# Editing a nanobody against FAD synthase from Savagea

Target sequence: MKVYGENELDLDGAIVTIGAFDGLHRGHQQLIQKAQQRAELWGVPLVVYTFDPPPKVFFQNKQLLTPLEEKCQFLRNMQVDYTIFARFDEKYAARSAEKFIEELQRLRPMEVWVGDDFKFGKDQRGTAHMLREHFCTHEFEEITCRAGLRISSSRIRELLEKNQQALANDLLNREAVAMIRGK

Starting nanobody, numbered sequentially along the chain: QVQLQESGGGLVQAGGSLKLSCTASGLTSSNSALGWFRQIARKKREFVASISVPNGFTNYLDSVKGRFIISRDDAKNTLYLQMNSLKPEDTAVYYCAAVEFGGSYRDDDPKEYWGQGTQVTVSS

Predicted complex (target, then binder):
């Protein structure tokens, strides 16, 4: 797996999936697996576009579920071809939605895969509708756990705060010990 | 509802050219892609070329780059594949394909539509 920062990668075609991927929970894993199936169909690489830190960690001081090194290793084990770790700082958060789209165009995306509530660019002006004006875009619906609740990073943080390790591990589809330390 | 119909296949000598056409009707979304796939006997169907509707980006199988050209005529709802410098290994059934990408509403997978295929045979 090759790792890049924002505006560092140019390709002649790709499947691109975009998200904070904080925790890389079962919902995130399913999204990336679907995108991999599309990349195989088209015979092009898969690019995972993600953020360091995740936007909610930056804006809201939320606890980090997955350290950068662990996130990178997990994506490598999922056989992702390219990962972009965009530095999410004040400068990046101030970028227009149009600048984000210009960056994506450098990958020549055949398909863009995002979560159903994905927002981007300054003041969250960028939407999946805006992506569909520029790229073939699919919004992926999040899955639910056994209790019928949506899998989310916020739910996992709550479970860990309440020492409900077994439930947190189930939503992560792995052991959450390292995430407790990432507080 | 989406209907794809290919034409232009046939027999051609190595080094020759063919132009495939595909009439696409019923596409309701600009969030779509059009393309050509081929199936060589006893092999899996493989990607050949595509064009993305929102941005006009084209992509090609490496072995056909520089020999094949995909294009669209929007007024006629027609997709073309110009095949030049044909080789015997290009012998296959060529399929026109369209993919419509859903929004956030309950559809997790893109919808794929396929033509019936047209035979291209390249003689040595």
């Amino acid at each position: 797996m090759k790792v890049y920062g924002e505006n560092e990668l140019d390709l002649d075609g790709a499947i691109v999936t975009i998200g904070a991927f904080d925790g890389l929970h079962r919902g995130h894993q399913q999204l990336i697996q679907k995108a991999q199936q599309r990349a195989e169909l088209w015979g092009v690489p898969l690019v995972v576009y993600t953020f360091d830190p995740p936007p909610k960690v930056f804006f809201q001081n939320k606890q980090l579920l997955t350290p950068l090194e662990e996130k990178c290793q997990f994506l490598r084990n999922m056989q992702v071809d390219y990962t972009i770790f965009a530095r999410f700082d004040e400068k990046y958060a101030a970028r227009s939605a149009e600048k984000f789209i210009e960056e994506l165009q450098r990958l020549r995306p055949m398909e863009v895969w995002v979560g159903d509530d994905f927002k981007f660019g300054k003041d969250q002006r960028g939407t999946a509708h805006m992506l569909r004006e520029h790229f073939c875009t699919h919004e992926f619906e999040e899955i639910t756990c056994r209790a019928g609740l949506r899998i989310s990073s916020s739910r996992i943080r709550e479970l860990l705060e309440k020492n409900q390790q077994a439930l947190a591990n189930d939503l992560l589809n792995r052991e959450a010990v390292a995430m407790i330390r990432g507080k | 509802q989406v209907q794809l119909q290919e034409s232009g296949g046939g027999l051609v000598q190595a080094g020759g050219s063919l132009k495939l056409s595909c009439t696409a009707s019923g596409l309701t979304s600009s969030n779509s892609a059009l393309g050509w796939f081929r199936q060589i006997a006893r092999k899996k169907r493989e990607f050949v070329a595509s064009i993305s509707v929102p941005n006009g980006f084209t992509n090609y199988l490496d072995s056909v780059k520089g020999r094949f050209i995909i294009s669209r005529d929007d007024a006629k709802n027609t997709l073309y594949l110009q095949m030049n410098s044909l080789k015997p290994e290009d012998t296959a059934v060529y399929y026109c394909a369209a993919v419509e990408f859903g929004g956030s509403y309950r559809d997790d997978d893109p919808k794929e539509y396929w033509g019936q295929g047209t035979q291209v045979t390249v003689s040595s």

All structures and binding effects described here are predicted by computation, not measured in a laboratory.

## 1. N31V

Q: Is N31V, in CDR1, predicted to strengthen or weaken the complex with the target?

A: It is predicted to weaken it greatly. In the parent, here the starting nanobody, N31 rests against target R132 and C136 and hydrogen-bonds to the backbone of target T137. With valine, no reliable binding arrangement emerges. Valine's side chain cannot form that bond, which may explain the loss. The parent stays.

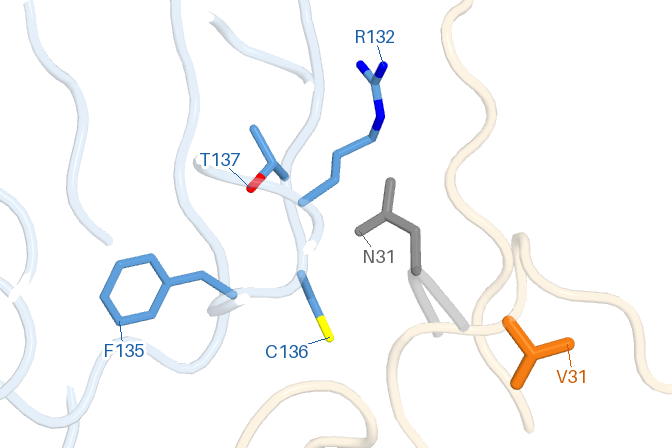
N31V laid onto the parent's pose near target R132, C136 and T137, with the old side chain gray, the new one orange and target residues blue. In every panel, a dashed line is a polar contact in that particular model; the description keeps to bonds found in a majority of the models.

## 2. G102S/G103T

Q: Is G102S/G103T, in CDR3, a predicted upgrade?

A: Yes, a predicted upgrade. G102 has no lasting contact, whereas serine brushes target T137, H138 and E139. G103 only grazes target R132, while threonine settles against it. Binder R106 also gains a backbone hydrogen bond to target E141, and binder P110 reaches target H138. Replacing flexible glycines may steady the loop while adding contact, though neither edit is tested alone. This design becomes the parent.

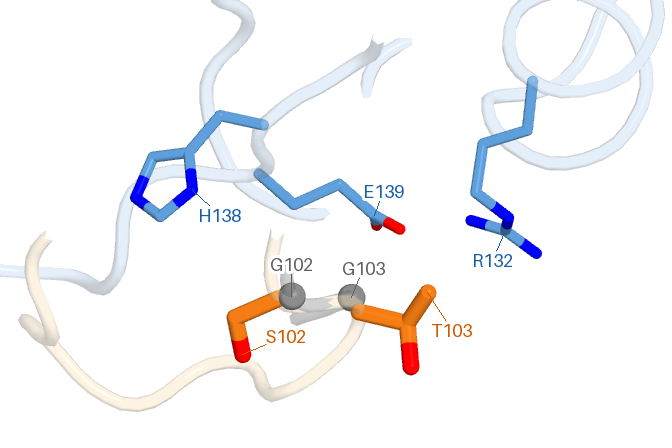
G102S/G103T beside target R132, H138 and E139.

## 3. S32G/P110R

Q: Could you say whether, after S32G/P110R, the binder is expected to attach better than before?

A: No, it is expected to attach far less well. In the parent, S32 in CDR1 lightly touches target C136, and P110 in CDR3 nestles against target R38, W113 and H138. The edited binder has no dependable placement. A long, positive arginine may suit the spot beside R38 poorly, but the glycine could also loosen CDR1. Neither edit is kept.

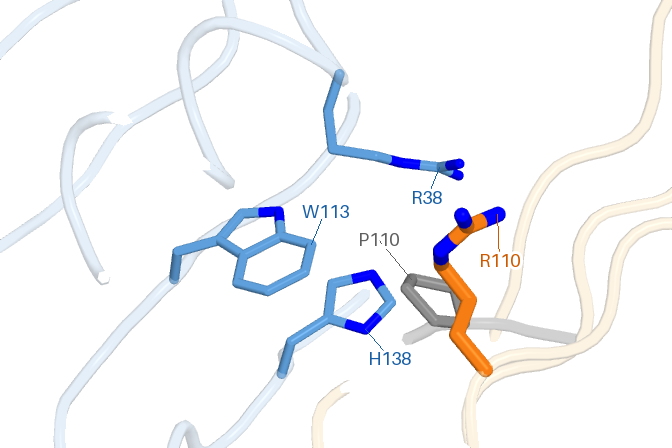
P110R with target R38, W113 and H138.

## 4. N31H/F57Q

Q: Going by the predictions, is N31H/F57Q something I'd regret ordering?

A: Probably; predicted binding gets worse. H31 stays against target R132 but hydrogen-bonds to that residue's backbone instead of T137's. In CDR2, F57 lies against target R108 and P109; glutamine keeps the R108 contact and hydrogen-bonds to the backbones of both.

Elsewhere, binder K65 gains a salt bridge with target D12, while binder R106 loses its bond to target E141. The new polar contacts apparently fail to repay the loss of the T137 bond, the aromatic ring, or both. The parent stays.

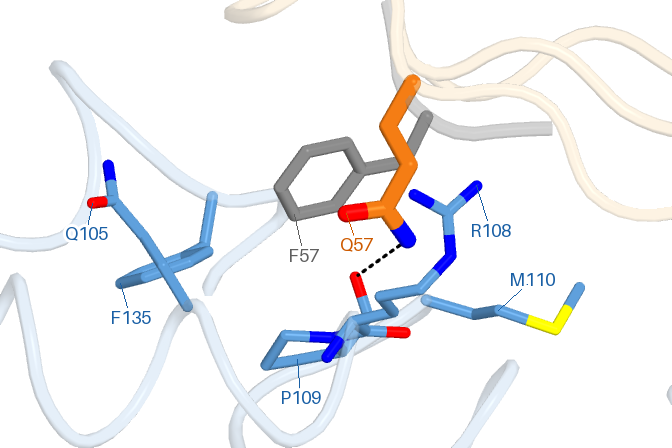
F57Q near target R108, P109 and F135.

## 5. N31P/S104N

Q: Does N31P/S104N improve the modelled fit at the interface?

A: No, predicted binding worsens sharply, and no convincing complex forms. Proline cannot reproduce N31's hydrogen bond to target T137, and it restricts the CDR1 backbone. S104, in CDR3, only skims target E139 in the parent. Given N31V, position 31 is the likelier cause, although S104N may contribute. Both edits are dropped.

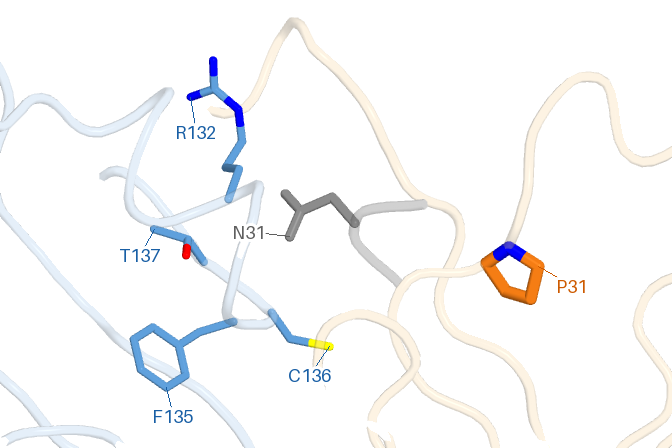
N31P laid onto the parent's pose near target R132, C136 and T137.

## 6. A33V/F101L

Q: Is A33V/F101L expected to strengthen or weaken the complex?

A: It is expected to strengthen it. A33, in CDR1, contacts target W42, and the larger valine also reaches target M110 and C136. In CDR3, leucine keeps F101's contacts with target E111, C136, T137 and H138. Binder W114 gains contact with target L41, while binder R106 loses its bond to target E141.

Fuller coverage of the hydrophobic patch is a plausible reason, but the two edits cannot be separated. This design becomes the parent.

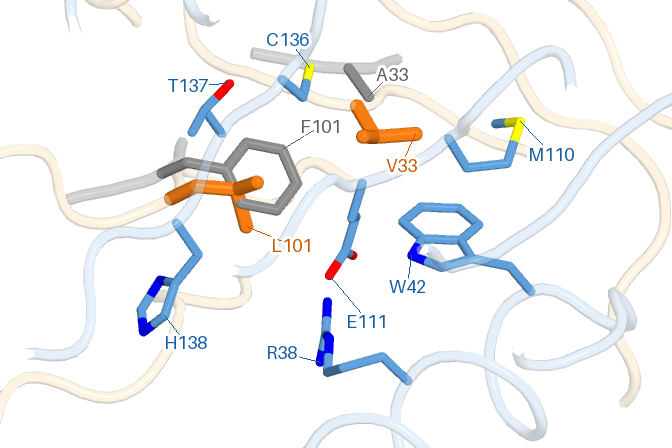
A33V/F101L among target W42, M110, E111, C136, T137 and H138.

## 7. S50G/P54Y

Q: Is S50G/P54Y, in CDR2, an upgrade in predicted binding?

A: No, more of a predicted sidegrade. S50 sits against target W42, whereas glycine only grazes W42 and M110. P54 contacts target F135 and C136; tyrosine shifts to E133 and H134 and hydrogen-bonds to the E133 backbone.

Binder S52 and N59 gain hydrogen bonds to the backbones of target M110 and G43, respectively, but binder N31 loses contact with target R132. Gains and losses seem to cancel, and the parent stays.

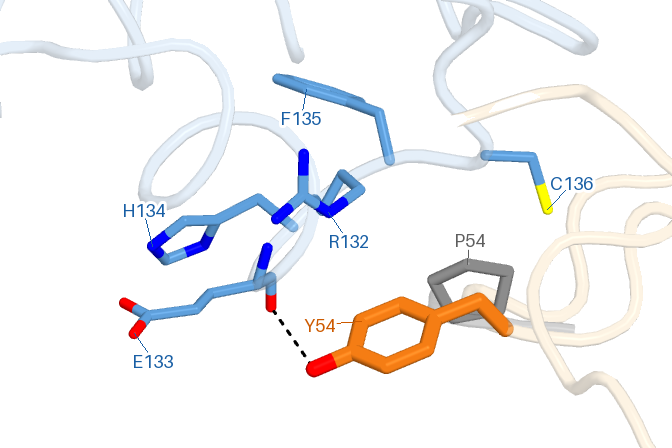
P54Y beside target E133, H134, F135 and C136.

## 8. S52P/P110K

Q: After S52P/P110K, is the binder predicted to attach better than before?

A: No, it is predicted to attach much less well. S52, in CDR2, lightly touches target P109, M110 and C136, while proline rests on C136 alone. Lysine at 110 holds none of proline's contacts with target R38, W113 and H138. Binder V33 slips from target M110 and C136 toward E111, and binder N31 leaves target R132.

Together with P110R, this suggests that long, positive side chains suit position 110 poorly, though each comes with a second edit. The parent stays.

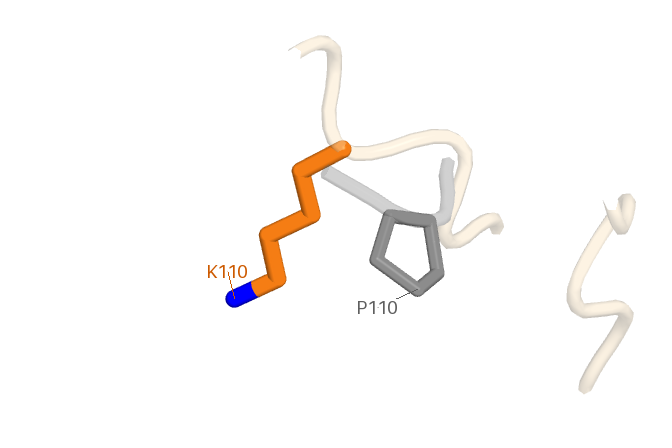
P110K, with the old binder laid onto the new pose and no target residue close enough to draw.

## 9. G35S

Q: Would I regret ordering G35S, as far as predicted binding goes?

A: Probably; predicted binding gets worse. G35, at the end of CDR1, only just reaches target W42. Serine makes fuller contact, but binder W114 loses its contact with target L41. The hydroxyl may be an awkward neighbour for the tryptophan ring, or it may crowd the site, so more contact need not mean a better fit. Glycine is retained.

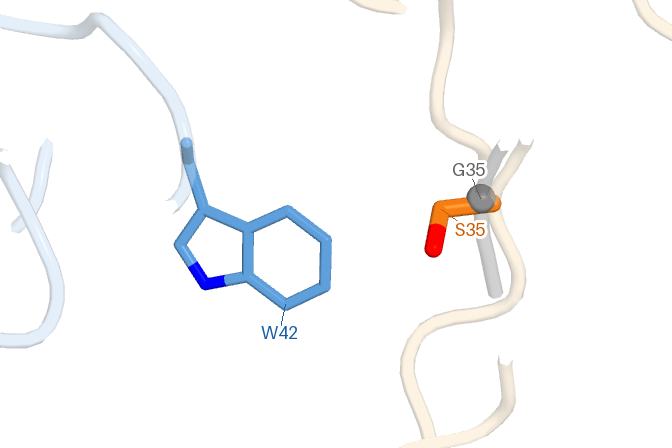
G35S next to target W42.

## 10. F57Y/D109E

Q: Does F57Y/D109E improve predicted complementarity with the target?

A: Yes, predicted binding improves. Tyrosine keeps the ring's contacts with target R108 and P109 and extends to F135. In CDR3, the longer glutamate preserves D109's salt bridge with target K34. Binder V99 now meets target R38, and binder D108 gains contact with target F140 and a hydrogen bond to the E141 backbone.

Both edits keep the existing chemistry while adding reach, and either or both may be responsible. This design becomes the parent.

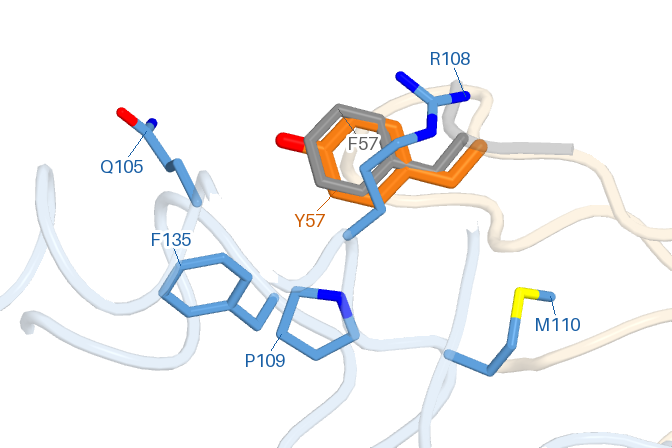
F57Y with target R108, P109 and F135.

## 11. S52F/N55F

Q: Does S52F/N55F, in CDR2, strengthen or weaken the modelled complex?

A: It weakens the modelled complex severely, leaving no trustworthy binding arrangement. In the parent, S52 lies against target M110, and N55 hydrogen-bonds to the backbone of target H134. Phenylalanine cannot supply that side-chain bond, and two bulky rings may overfill the space. Their separate effects are unknown, and neither is kept.

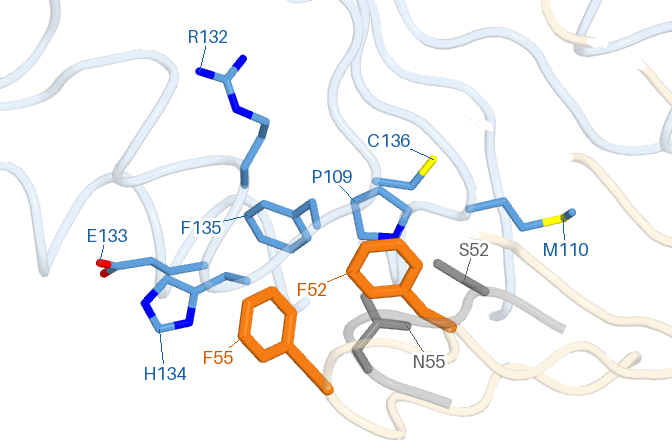
S52F/N55F near target M110, H134, F135 and C136.

## 12. S30K

Q: Is S30K, in CDR1, expected to be an upgrade?

A: No, it is expected to be a sidegrade. Neither serine nor lysine makes lasting contact with the target, so the added positive charge presumably finds no partner. The parent stays.

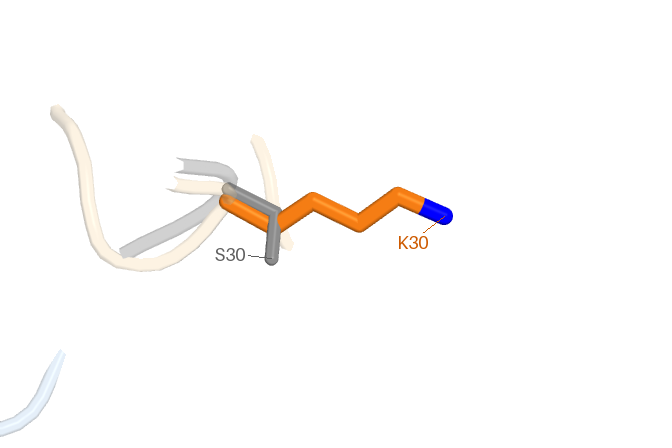
S30K, with no target residue close enough to draw.

## 13. P54V/D108N

Q: Could you tell me whether the binder's predicted attachment is better after P54V/D108N?

A: No, it is predicted to attach about as before. Valine keeps P54's contacts with target F135 and C136 and adds H134. In CDR3, asparagine removes the negative charge that D108 holds near target E141, while keeping the F140 and E141 contacts and the bond to the E141 backbone.

However, its own backbone bond to target H138 disappears, and binder V99 loses target R38. These losses may offset any relief from charge repulsion. The parent stays.

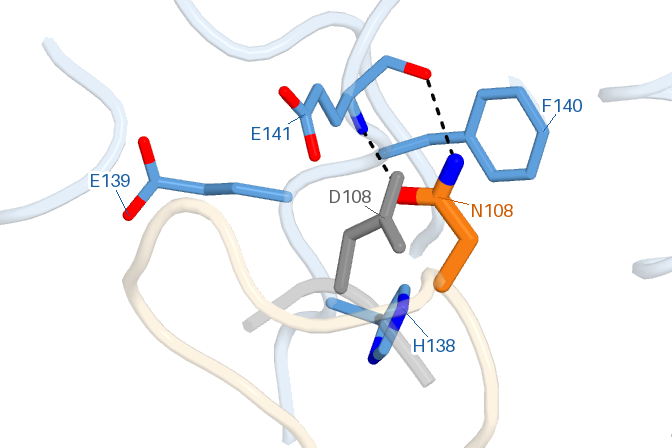
D108N beside target H138, F140 and E141.

## 14. S50A

Q: Judging by predicted binding, is S50A an order I'd regret?

A: No, it improves predicted binding. Both serine and alanine at this CDR2 position sit against target W42. Binder S52 gains a hydrogen bond to the target M110 backbone, while binder P110 and W114 lose contact with target R38 and L41, respectively.

A methyl group probably suits the tryptophan better than a hydroxyl does, and unlike glycine it preserves close contact. This design becomes the parent.

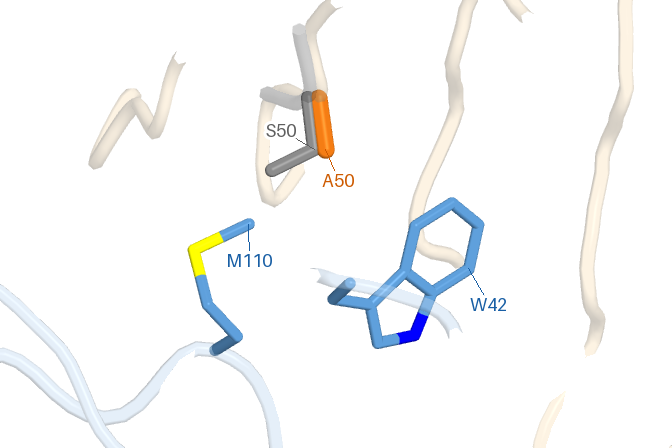
S50A near target W42 and M110.

## 15. Y57H/Y105E

Q: Does Y57H/Y105E improve complementarity in the predicted interface?

A: No, predicted binding worsens. Y57 covers target R108, P109 and F135, whereas the smaller histidine merely brushes R108. In CDR3, Y105 rests against target E141, but glutamate ends up beside target D116, bringing negative charges together. Binder P110 regains target R38. Lost ring contact, repulsion or both could explain the decline. The parent stays.

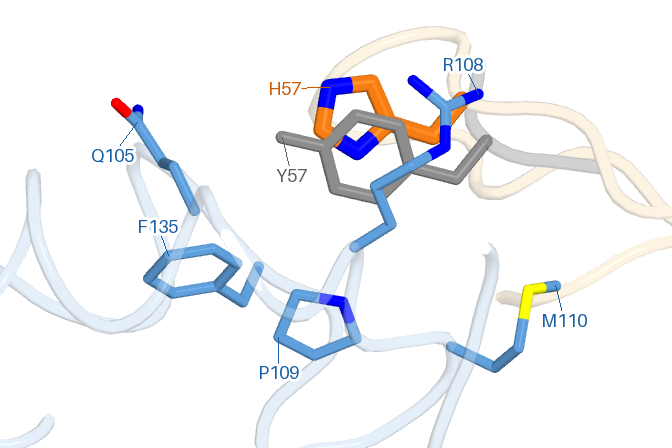
Y57H near target R108, P109 and F135.

## What this target wants from a binder

The best design overall is design 14, carrying A33V/S50A/F57Y/F101L/G102S/G103T/D109E. Its modelled interface is confident, and its predicted binding is far better than that of the starting nanobody.

Final sequence: QVQLQESGGGLVQAGGSLKLSCTASGLTSSNSVLGWFRQIARKKREFVAAISVPNGYTNYLDSVKGRFIISRDDAKNTLYLQMNSLKPEDTAVYYCAAVELSTSYRDDEPKEYWGQGTQVTVSS

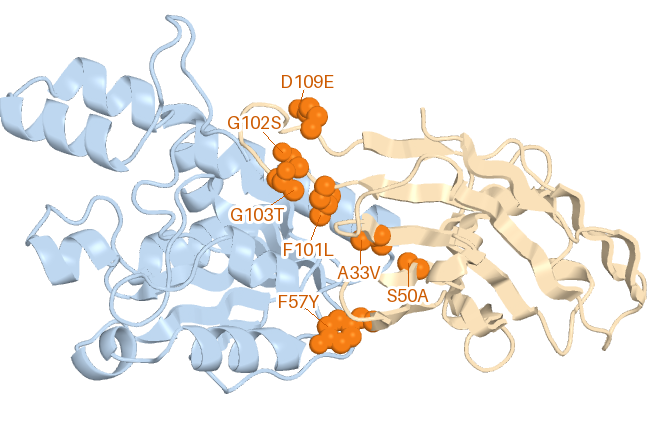
The whole final complex, with the target pale blue, the binder pale orange and side chains that differ from the start as orange spheres.

The predictions favor a snug, nonpolar surround for target W42, supplied by binder V33, F37, F47, A50 and V99, with glycine left at 35. They also favor an aromatic tyrosine at binder 57, spanning target R108, P109 and F135, and a compact proline at binder 110 against target W113 and H138.

The target's exposed backbone calls for polar partners. Binder N31 bonds to target T137, the clearest requirement, while binder S52 bonds to target M110 and binder N55 to target H134. In CDR3, the favored L101, S102 and T103 lie along target C136 to E139 and R132. Acidic binder E109 and E112 pair with target K34 and R38, although neither salt bridge is tested by removal.

Binder positions 30 and 54 appear tolerant of the edits tried. The predictions argue against replacing N31 or putting serine at 35. With less certainty, because the edits come in pairs, they also disfavor long positive side chains at 110, proline at 52, bulky rings at 52 and 55, glutamine or histidine at 57, and an acid at 105 near target D116.